Engineer: The target is a DUF1127 domain-containing protein from an unclassified Mesorhizobium: MLAIVREEQPAAPLRHERNPVMFDNLVSRARASMAKRRHYNRLIAEIENLSSRDLADLRADRSEMLYQIHKQIYG

The starting antibody Fv, numbered sequentially along each chain, is: VH: EVQLQESGPGLAKPSQTLSLTCSVTGSSVTSKYWNWIRKFPGNKLEYMGYIDDDGSTSYNPSLKSQISITRDTSKNHYYLQLNSVTTEDTATYYCARGLGLSLPQNVWGTGTTVTVSS VL: DIVLTQSPASLPVSLGQRATISCRASKSSEEISELSMHWYQQKPGQPPKPLIYLAMFLDSGVPARFSGSGSGTDFTLNIHPVEEEDAATYYCQHSYDNSFTFGGGTKLEIK

Co-folded model of the target and the binder:
């Protein structure tokens, strides 16, 4: 289950002179995590900007959506 | 109530440019996301692209050399052009409105079928 | 760039039974957002209709017998109990990089 969104940690420290492939893997994973966080932030912003008419068109409840998304991210 | 309706030629010949119109009522094409989607005879759906509230476009990379989406804000229409069509472009074409790039297309037109053949 | 593989392509089911439709994404869970997965129902002669959005939320007009779940690259649509009106083709859809991708579709047939 990929429900965990956490505070950013820096990419693995460069203080160890490791195999370049290992360093590239850590950088690649850090970029993927930041991309996922940006997507969640865009989703939340889009939901918060929906008008009452927009929500009615989706047949949706803003507070329920934000609550469930928060639980999925931090939960 | 937001409504969308496609119109187009029904038939096209290979190598021609296909031009379709989506007529929009109940909402302005200068707000939200205005999409084109097509369904092939085998029932596969393909997302083609959108034009947003600013008039900026984003296209499916597989169509980028052929596709153009534009709008006419005074008529409240938006358009699909697809250049150099082949028989593989035979499909039912839908216009649809989305409320966000992370959200589904929630209002669709009824679709217009285009057959590309000699 | 993302491919969505739906299974099965055709799903015959008896009234009152459970239908389970699978959608698998080609990218790893770290590169996609589970919350941008949507499900549509399409009946002949009609445009697709949203059923479930953001993997889990039902459209308020959609019966509670429909549910969606999933994480990582694996998502499911469940219909229980199946009713006559549920005969349709079902599509998953994912939003990625300012574009959308549809799955290949699953045709639900009532036996």
């Amino acid at each position: 289950m990929l429900a965990i969104v956490r505070e950013e940690q820096p990419a693995a420290p460069l203080r160890h002179e490791r195999n370049p492939v290992m360093f590239d893997n850590l950088v690649s994973r850090a970029r993927a995590s930041m991309a996922k966080r940006r997507h969640y932030n865009r989703l939340i912003a889009e939901i918060e900007n929906l008008s009452s008419r927009d929500l009615a068109d989706l047949r949706a409840d803003r507070s329920e959506m934000l609550y469930q998304i928060h639980k999925q991210i931090y939960g | 109530e937001v409504q969308l309706q496609e119109s187009g030629p029904g038939l096209a010949k290979p190598s021609q440019t296909l031009s379709l119109t989506c007529s929009v009522t109940g909402s302005s094409v200068t707000s939200k996301y205005w999409n084109w989607i097509r369904k092939f005879p085998g029932n596969k759906l393909e997302y083609m692209g959108y034009i947003d509230d600013d008039g900026s476009t984003s296209y499916n990379p597989s169509l980028k050399s052929q596709i153009s989406i534009t709008r006419d804000t005074s008529k409240n229409h938006y358009y699909l052009q697809l250049n150099s069509v082949t028989t593989e472009d035979t499909a039912t074409y839908y216009c649809a409105r989305g409320l966000g790039l992370s959200l589904p297309q929630n209002v669709w037109g009824t679709g217009t079928t285009v057959t590309v053949s000699s | 760039d993302i491919v969505l593989t739906q299974s099965p392509a055709s799903l015959p089911v008896s009234l009152g039974q459970r239908a389970t439709i699978s959608c698998r994404a080609s990218k790893s869970s770290e590169e996609i957002s589970e919350l941008s997965m949507h499900w549509y129902q399409q009946k002949p002669g009609q445009p697709p209709k949203p059923l479930i959005y953001l993997a889990m939320f039902l459209d308020s007009g959609v019966p509670a017998r429909f549910s969606g779940s999933g994480s990582g690259t694996d998502f499911t649509l469940n219909i229980h109990p199946v009713e006559e009106e549920d005969a349709a083709t079902y599509y998953c859809q994912h939003s990625y990089d300012n574009s959308f991708t549809f799955g290949g579709g699953t045709k639900l047939e009532i036996k």

Analyst: All structures and outcomes here come from computational prediction, not from an assay.

Engineer: What happens with S to I at VL position 29, together with S to I at VL position 95?

Analyst: Predicted binding is about the same, so the starting design remains the reference. VL S29 had a backbone hydrogen bond to target K36, and VL S95 grazed target H39. Neither isoleucine keeps a steady contact. The pose shifts, and VL E31 and I32 engage K36, perhaps offsetting contacts lost elsewhere.

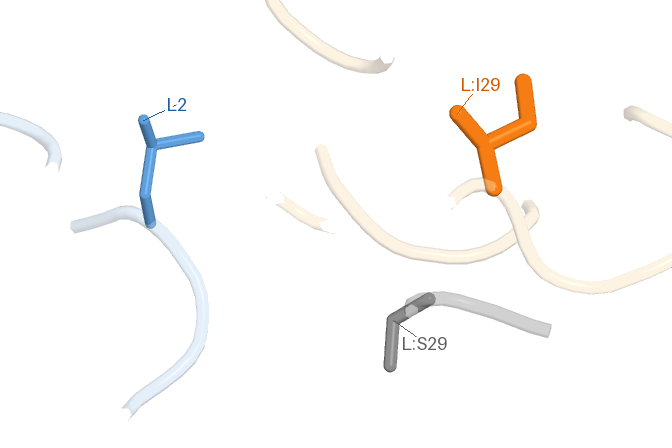
S to I at VL position 29 near target L2, with the old side chain gray, the new one orange and the target blue. Only one of the repeated predictions is pictured each time, with dashes for its possible hydrogen bonds; only those that persist from model to model count as bonds in the text.

Engineer: How about L to Y at VH position 103, with S to Y at VL position 29?

Analyst: That is a predicted loss. In CDR-H3, the tyrosine trades leucine's hydrophobic contact with target L50 for packing on target E46. VL Y29 loses the bond to target K36, and the pose moves. Either substitution could be responsible.

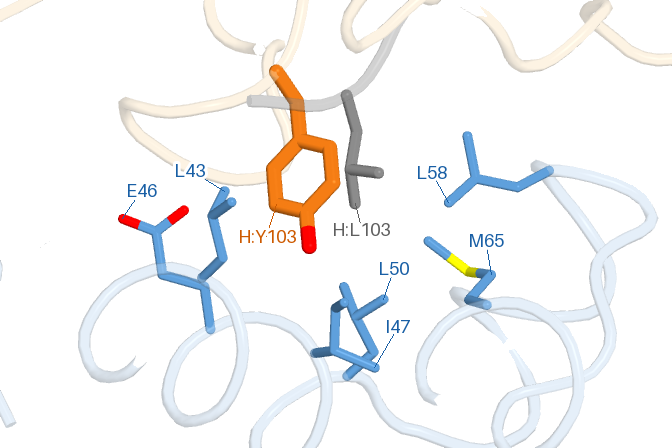
L to Y at VH position 103, with target L43, E46, I47, L50, L58 and M65.

Engineer: And L to R at VH position 103 alone?

Analyst: Predicted affinity is lower. Leucine packed on target L50, whereas arginine only brushes target I47, L50, L58 and M65 in a shifted pose. These neighbors are all nonpolar and probably offer a charge little compensation for leaving water.

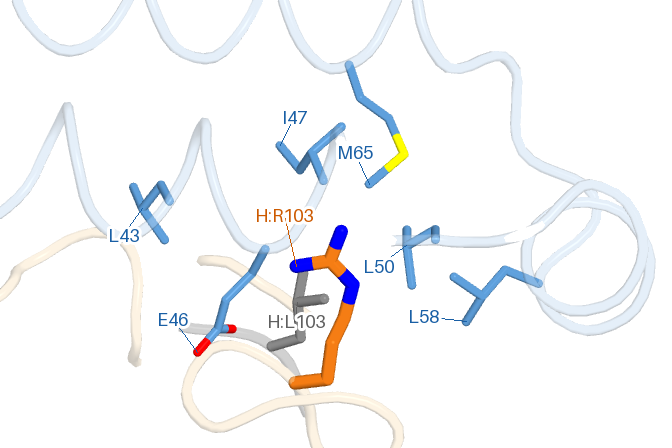
L to R at VH position 103, with target L43, E46, I47, L50, L58 and M65.

Engineer: What about E to F at VL position 30, plus S to V at VL position 60?

Analyst: This mutant is a better predicted binder and becomes the reference. In CDR-L1, glutamate only skimmed target L2, A32 and K36, while phenylalanine packs on A32. In CDR-L2, valine lies against target R59 as serine did. The pose shifts, bringing VL M56 onto target I69. Added nonpolar contact may help, but this pair cannot show which substitution matters.

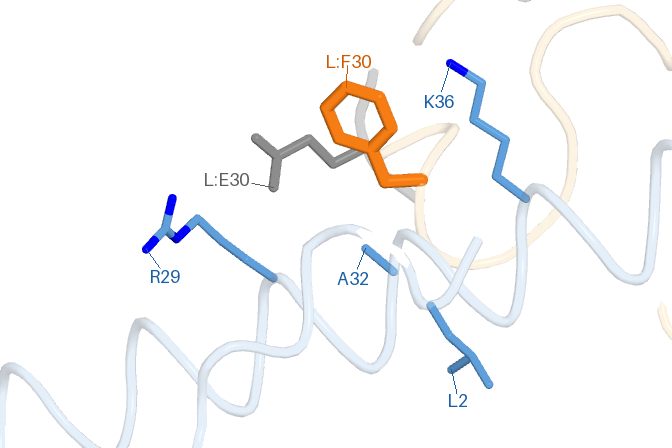
E to F at VL position 30, with target L2, R29, A32 and K36.

Engineer: What does L to F at VL position 54 do?

Analyst: Predicted binding is much weaker. This CDR-L2 leucine rested on target L43. The ring keeps that contact and reaches target M65 and I69, but VL M56 and F57 both lose their packing on I69. The larger side chain seems to displace its neighbors.

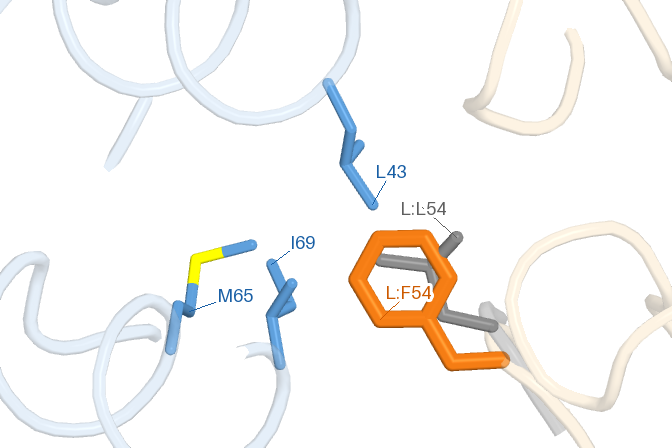
L to F at VL position 54, with target L43, M65 and I69.

Engineer: And S to H at VL position 33?

Analyst: Predicted affinity is essentially unchanged, and the reference keeps serine. Both side chains pack against target H39, so the bigger one finds no new partner.

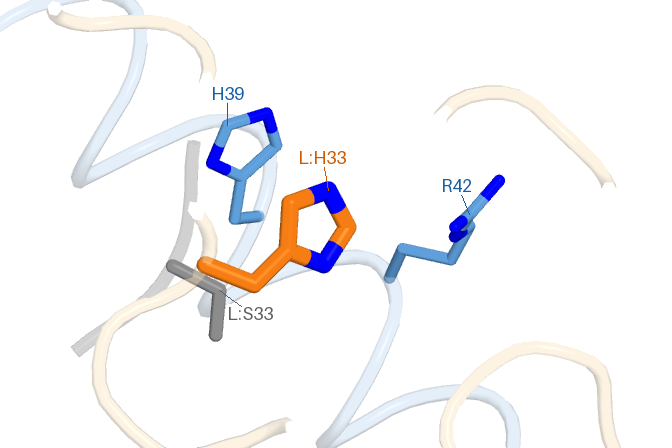
S to H at VL position 33, with target H39 and R42.

Engineer: How does D to A at VL position 59 fare?

Analyst: It brings a predicted gain and is carried forward. The CDR-L2 aspartate hardly reached target L58. With alanine, the backbone hydrogen-bonds to target R59, and VL Y53 bonds to the backbone of target L58. Removing a negative charge near target D57 may let the loop settle closer.

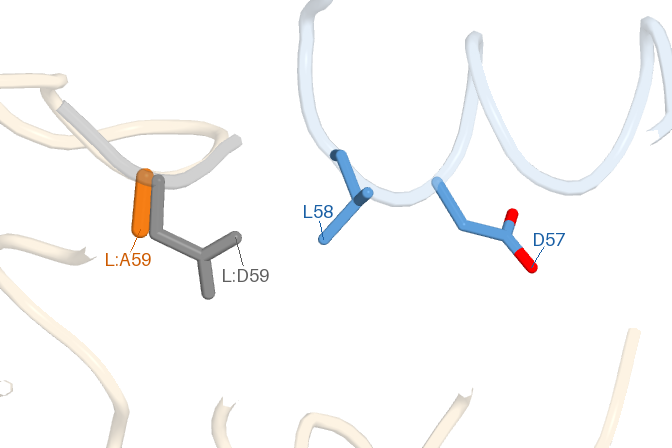
D to A at VL position 59, with target D57 and L58.

Engineer: What about R to S at VH position 97?

Analyst: The mutant is a poorer predicted binder. This CDR-H3 arginine formed a salt bridge with target D57, which the short, neutral serine cannot replace. VH L103 also comes off target L50, so the charge pair may help position the loop.

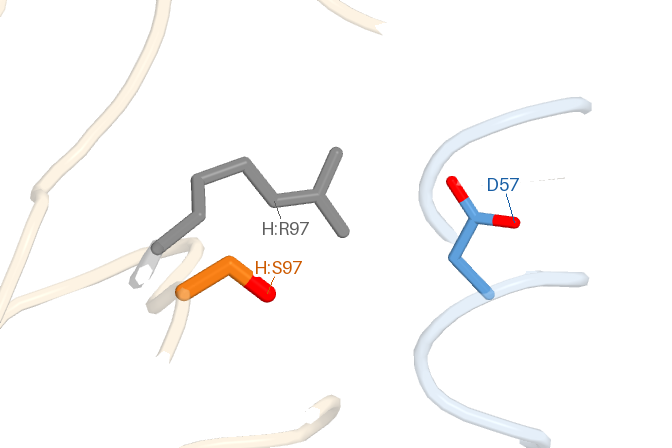
R to S at VH position 97, with target D57.

Engineer: And S to N at VH position 102?

Analyst: Predicted binding is stronger, making this the new reference. Serine packed on target L43 and hydrogen-bonded to target E46 through both backbone and side chain. Asparagine retains all of that and also packs against E46. The closer polar fit plausibly outweighs the contacts that VH L101 and VL N98 lose with target R42.

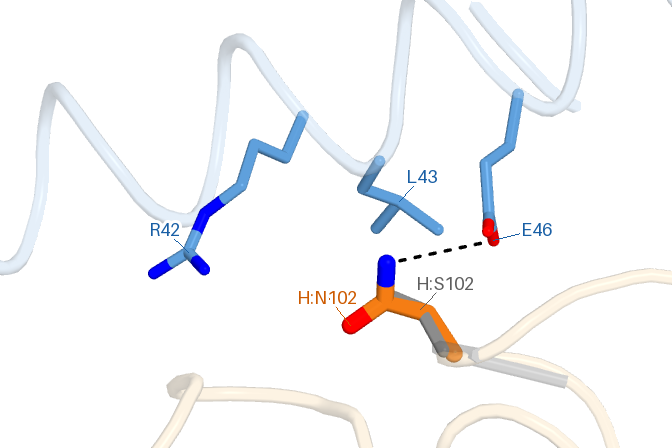
S to N at VH position 102, with target R42, L43 and E46.

Engineer: What if VL position 30 goes from F back to E?

Analyst: The predicted loss is large, and the local contacts do not explain it. Phenylalanine has no steady target contact in the current reference, while glutamate packs on target A32 and A35. However, the pose shifts, and VL L35 and M56 lose target I73 and Q68, respectively. Phenylalanine may matter indirectly, through how the antibody sits.

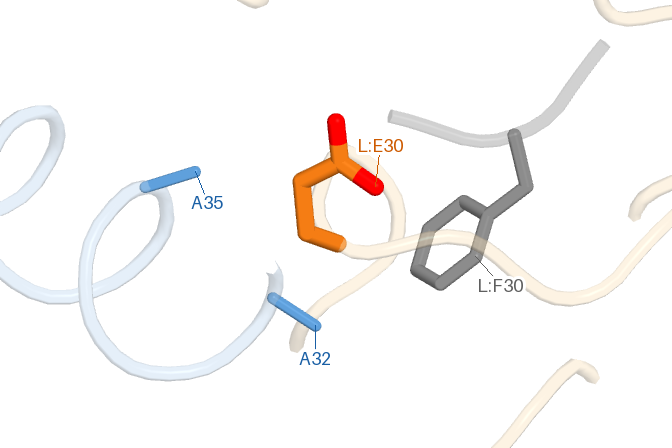
F to E at VL position 30, with target A32 and A35 and the old binder laid onto the new pose.

Engineer: How about I to P at VL position 32?

Analyst: Predicted affinity drops. Isoleucine made only glancing contact with target H39, and proline has no steady partner. VL L58 also leaves target R59. Proline restricts the backbone and may reshape CDR-L1, though the contacts leave the cause open.

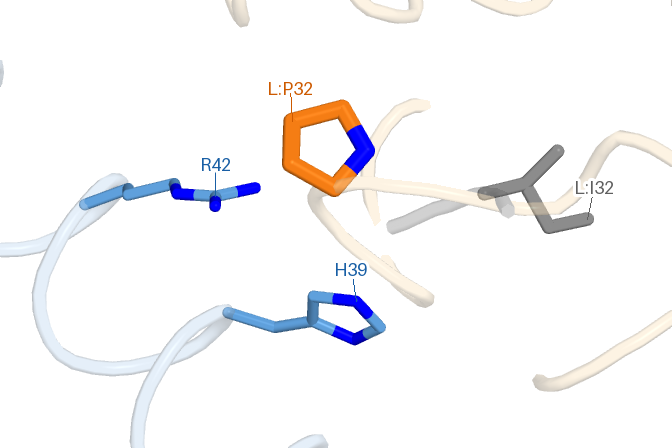
I to P at VL position 32, with target H39 and R42 and the old binder laid onto the new pose.

Engineer: What comes of N to Y at VH position 102, with F to E at VL position 30?

Analyst: Together they weaken predicted binding. Tyrosine spreads across target H39, R42, L43 and E46 and hydrogen-bonds to R42, but keeps only the backbone bond to E46. VL E30 gains packing on target A35. That glutamate was unfavorable alone, so the loss cannot be pinned on tyrosine.

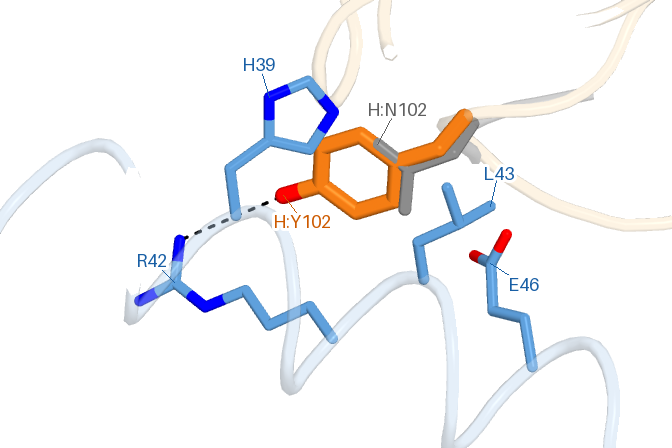
N to Y at VH position 102, with target H39, R42, L43 and E46.

Engineer: And G to S at VH position 26, with Y to M at VL position 53?

Analyst: The pair makes a poorer predicted binder. VH position 26, previously without a steady contact, gains a backbone hydrogen bond to target R53. The VL framework tyrosine packed on target L58 and M65 and bonded to the L58 backbone. Methionine, lacking the ring and hydroxyl, keeps only the L58 packing. That is a plausible cause, but the pose shifts and neither substitution is isolated.

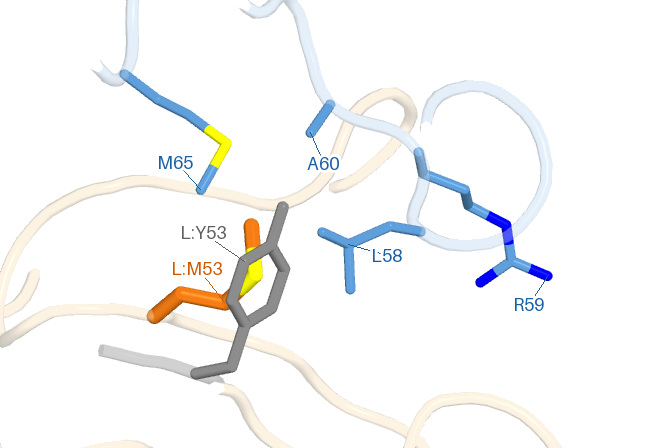
Y to M at VL position 53, with target L58, R59, A60 and M65.

Engineer: What about N to Y at VH position 102, with S to G at VL position 36?

Analyst: Predicted binding holds about level, and the reference stays. Tyrosine again gives up the side-chain bond to target E46, this time bonding to target H39 and packing on H39, R42 and L43. Neither residue at VL position 36 has a steady contact, while VL D97 gains a salt bridge with target R42. Tyrosine appears tolerable, at least alongside this glycine.

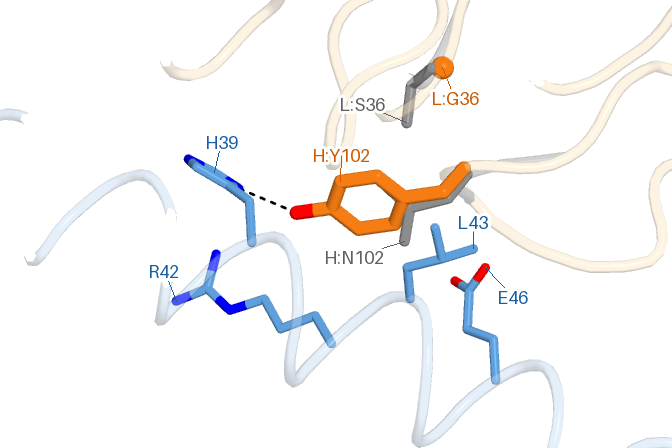
N to Y at VH position 102 in the mutant that also has S to G at VL position 36, with target H39, R42, L43 and E46.

Engineer: How does L to I at VL position 54 compare?

Analyst: It is a predicted loss. Isoleucine keeps leucine's contact with target L43 and adds target I69, but VH N102 comes off L43 and VL Y53 stops packing on target L58. The two residues are the same size, so branching nearer the backbone probably disturbs the fit.

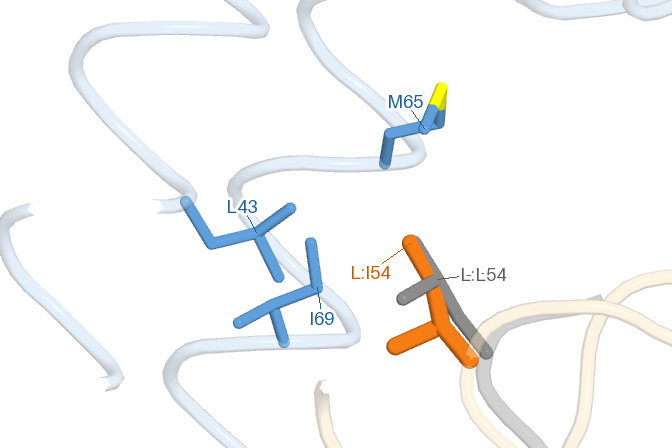
L to I at VL position 54, with target L43, M65 and I69.

Engineer: And L to E at VL position 54?

Analyst: Predicted affinity is far lower. Glutamate loses the packing on target L43 and finds no steady replacement, and VH N102 loses its side-chain bond to target E46. Taken with phenylalanine and isoleucine, this suggests the site needs both leucine's nonpolar character and its shape.

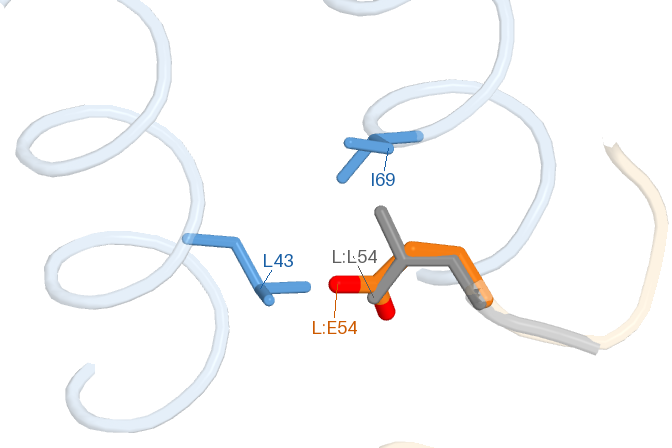
L to E at VL position 54, with target L43 and I69.

Engineer: Which design is best overall?

Analyst: The one combining S to N at VH position 102 with three VL substitutions: E to F at position 30, D to A at position 59 and S to V at position 60. Its predicted binding is much stronger than the starting design's, though the modelled interface is only moderately confident. Its sequence is: VH: EVQLQESGPGLAKPSQTLSLTCSVTGSSVTSKYWNWIRKFPGNKLEYMGYIDDDGSTSYNPSLKSQISITRDTSKNHYYLQLNSVTTEDTATYYCARGLGLNLPQNVWGTGTTVTVSS VL: DIVLTQSPASLPVSLGQRATISCRASKSSFEISELSMHWYQQKPGQPPKPLIYLAMFLAVGVPARFSGSGSGTDFTLNIHPVEEEDAATYYCQHSYDNSFTFGGGTKLEIK

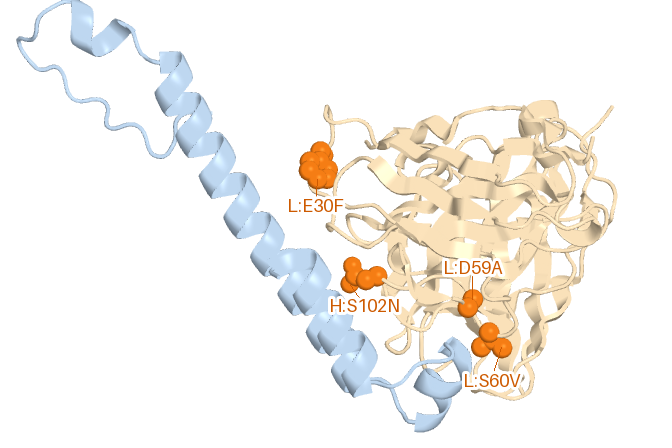
The whole final complex, with the target pale blue, the binder pale orange and side chains that differ from the start as orange spheres.

Engineer: So what does this target want from a binder?

Analyst: The predictions favor well-fitted nonpolar side chains on its hydrophobic surface: leucine at VL position 54 against target L43, and at VH position 103 against target L50. VL L35, M56 and F57 cover the patch around target I69, though none was varied.

Among polar contacts, they favor arginine at VH position 97 for target D57 and asparagine at VH position 102 for target E46, while VH K32 pairs with target D54. Beside target L58 and R59, they favor a small neutral residue at VL position 59 and probably tyrosine at VL position 53. Phenylalanine is preferred at VL position 30, for unclear reasons.

They disfavor acidic residues at VL positions 30, 54 and 59, arginine at VH position 103, proline at VL position 32, and extra bulk or different branching at VL position 54, where new contacts come at the expense of neighboring ones.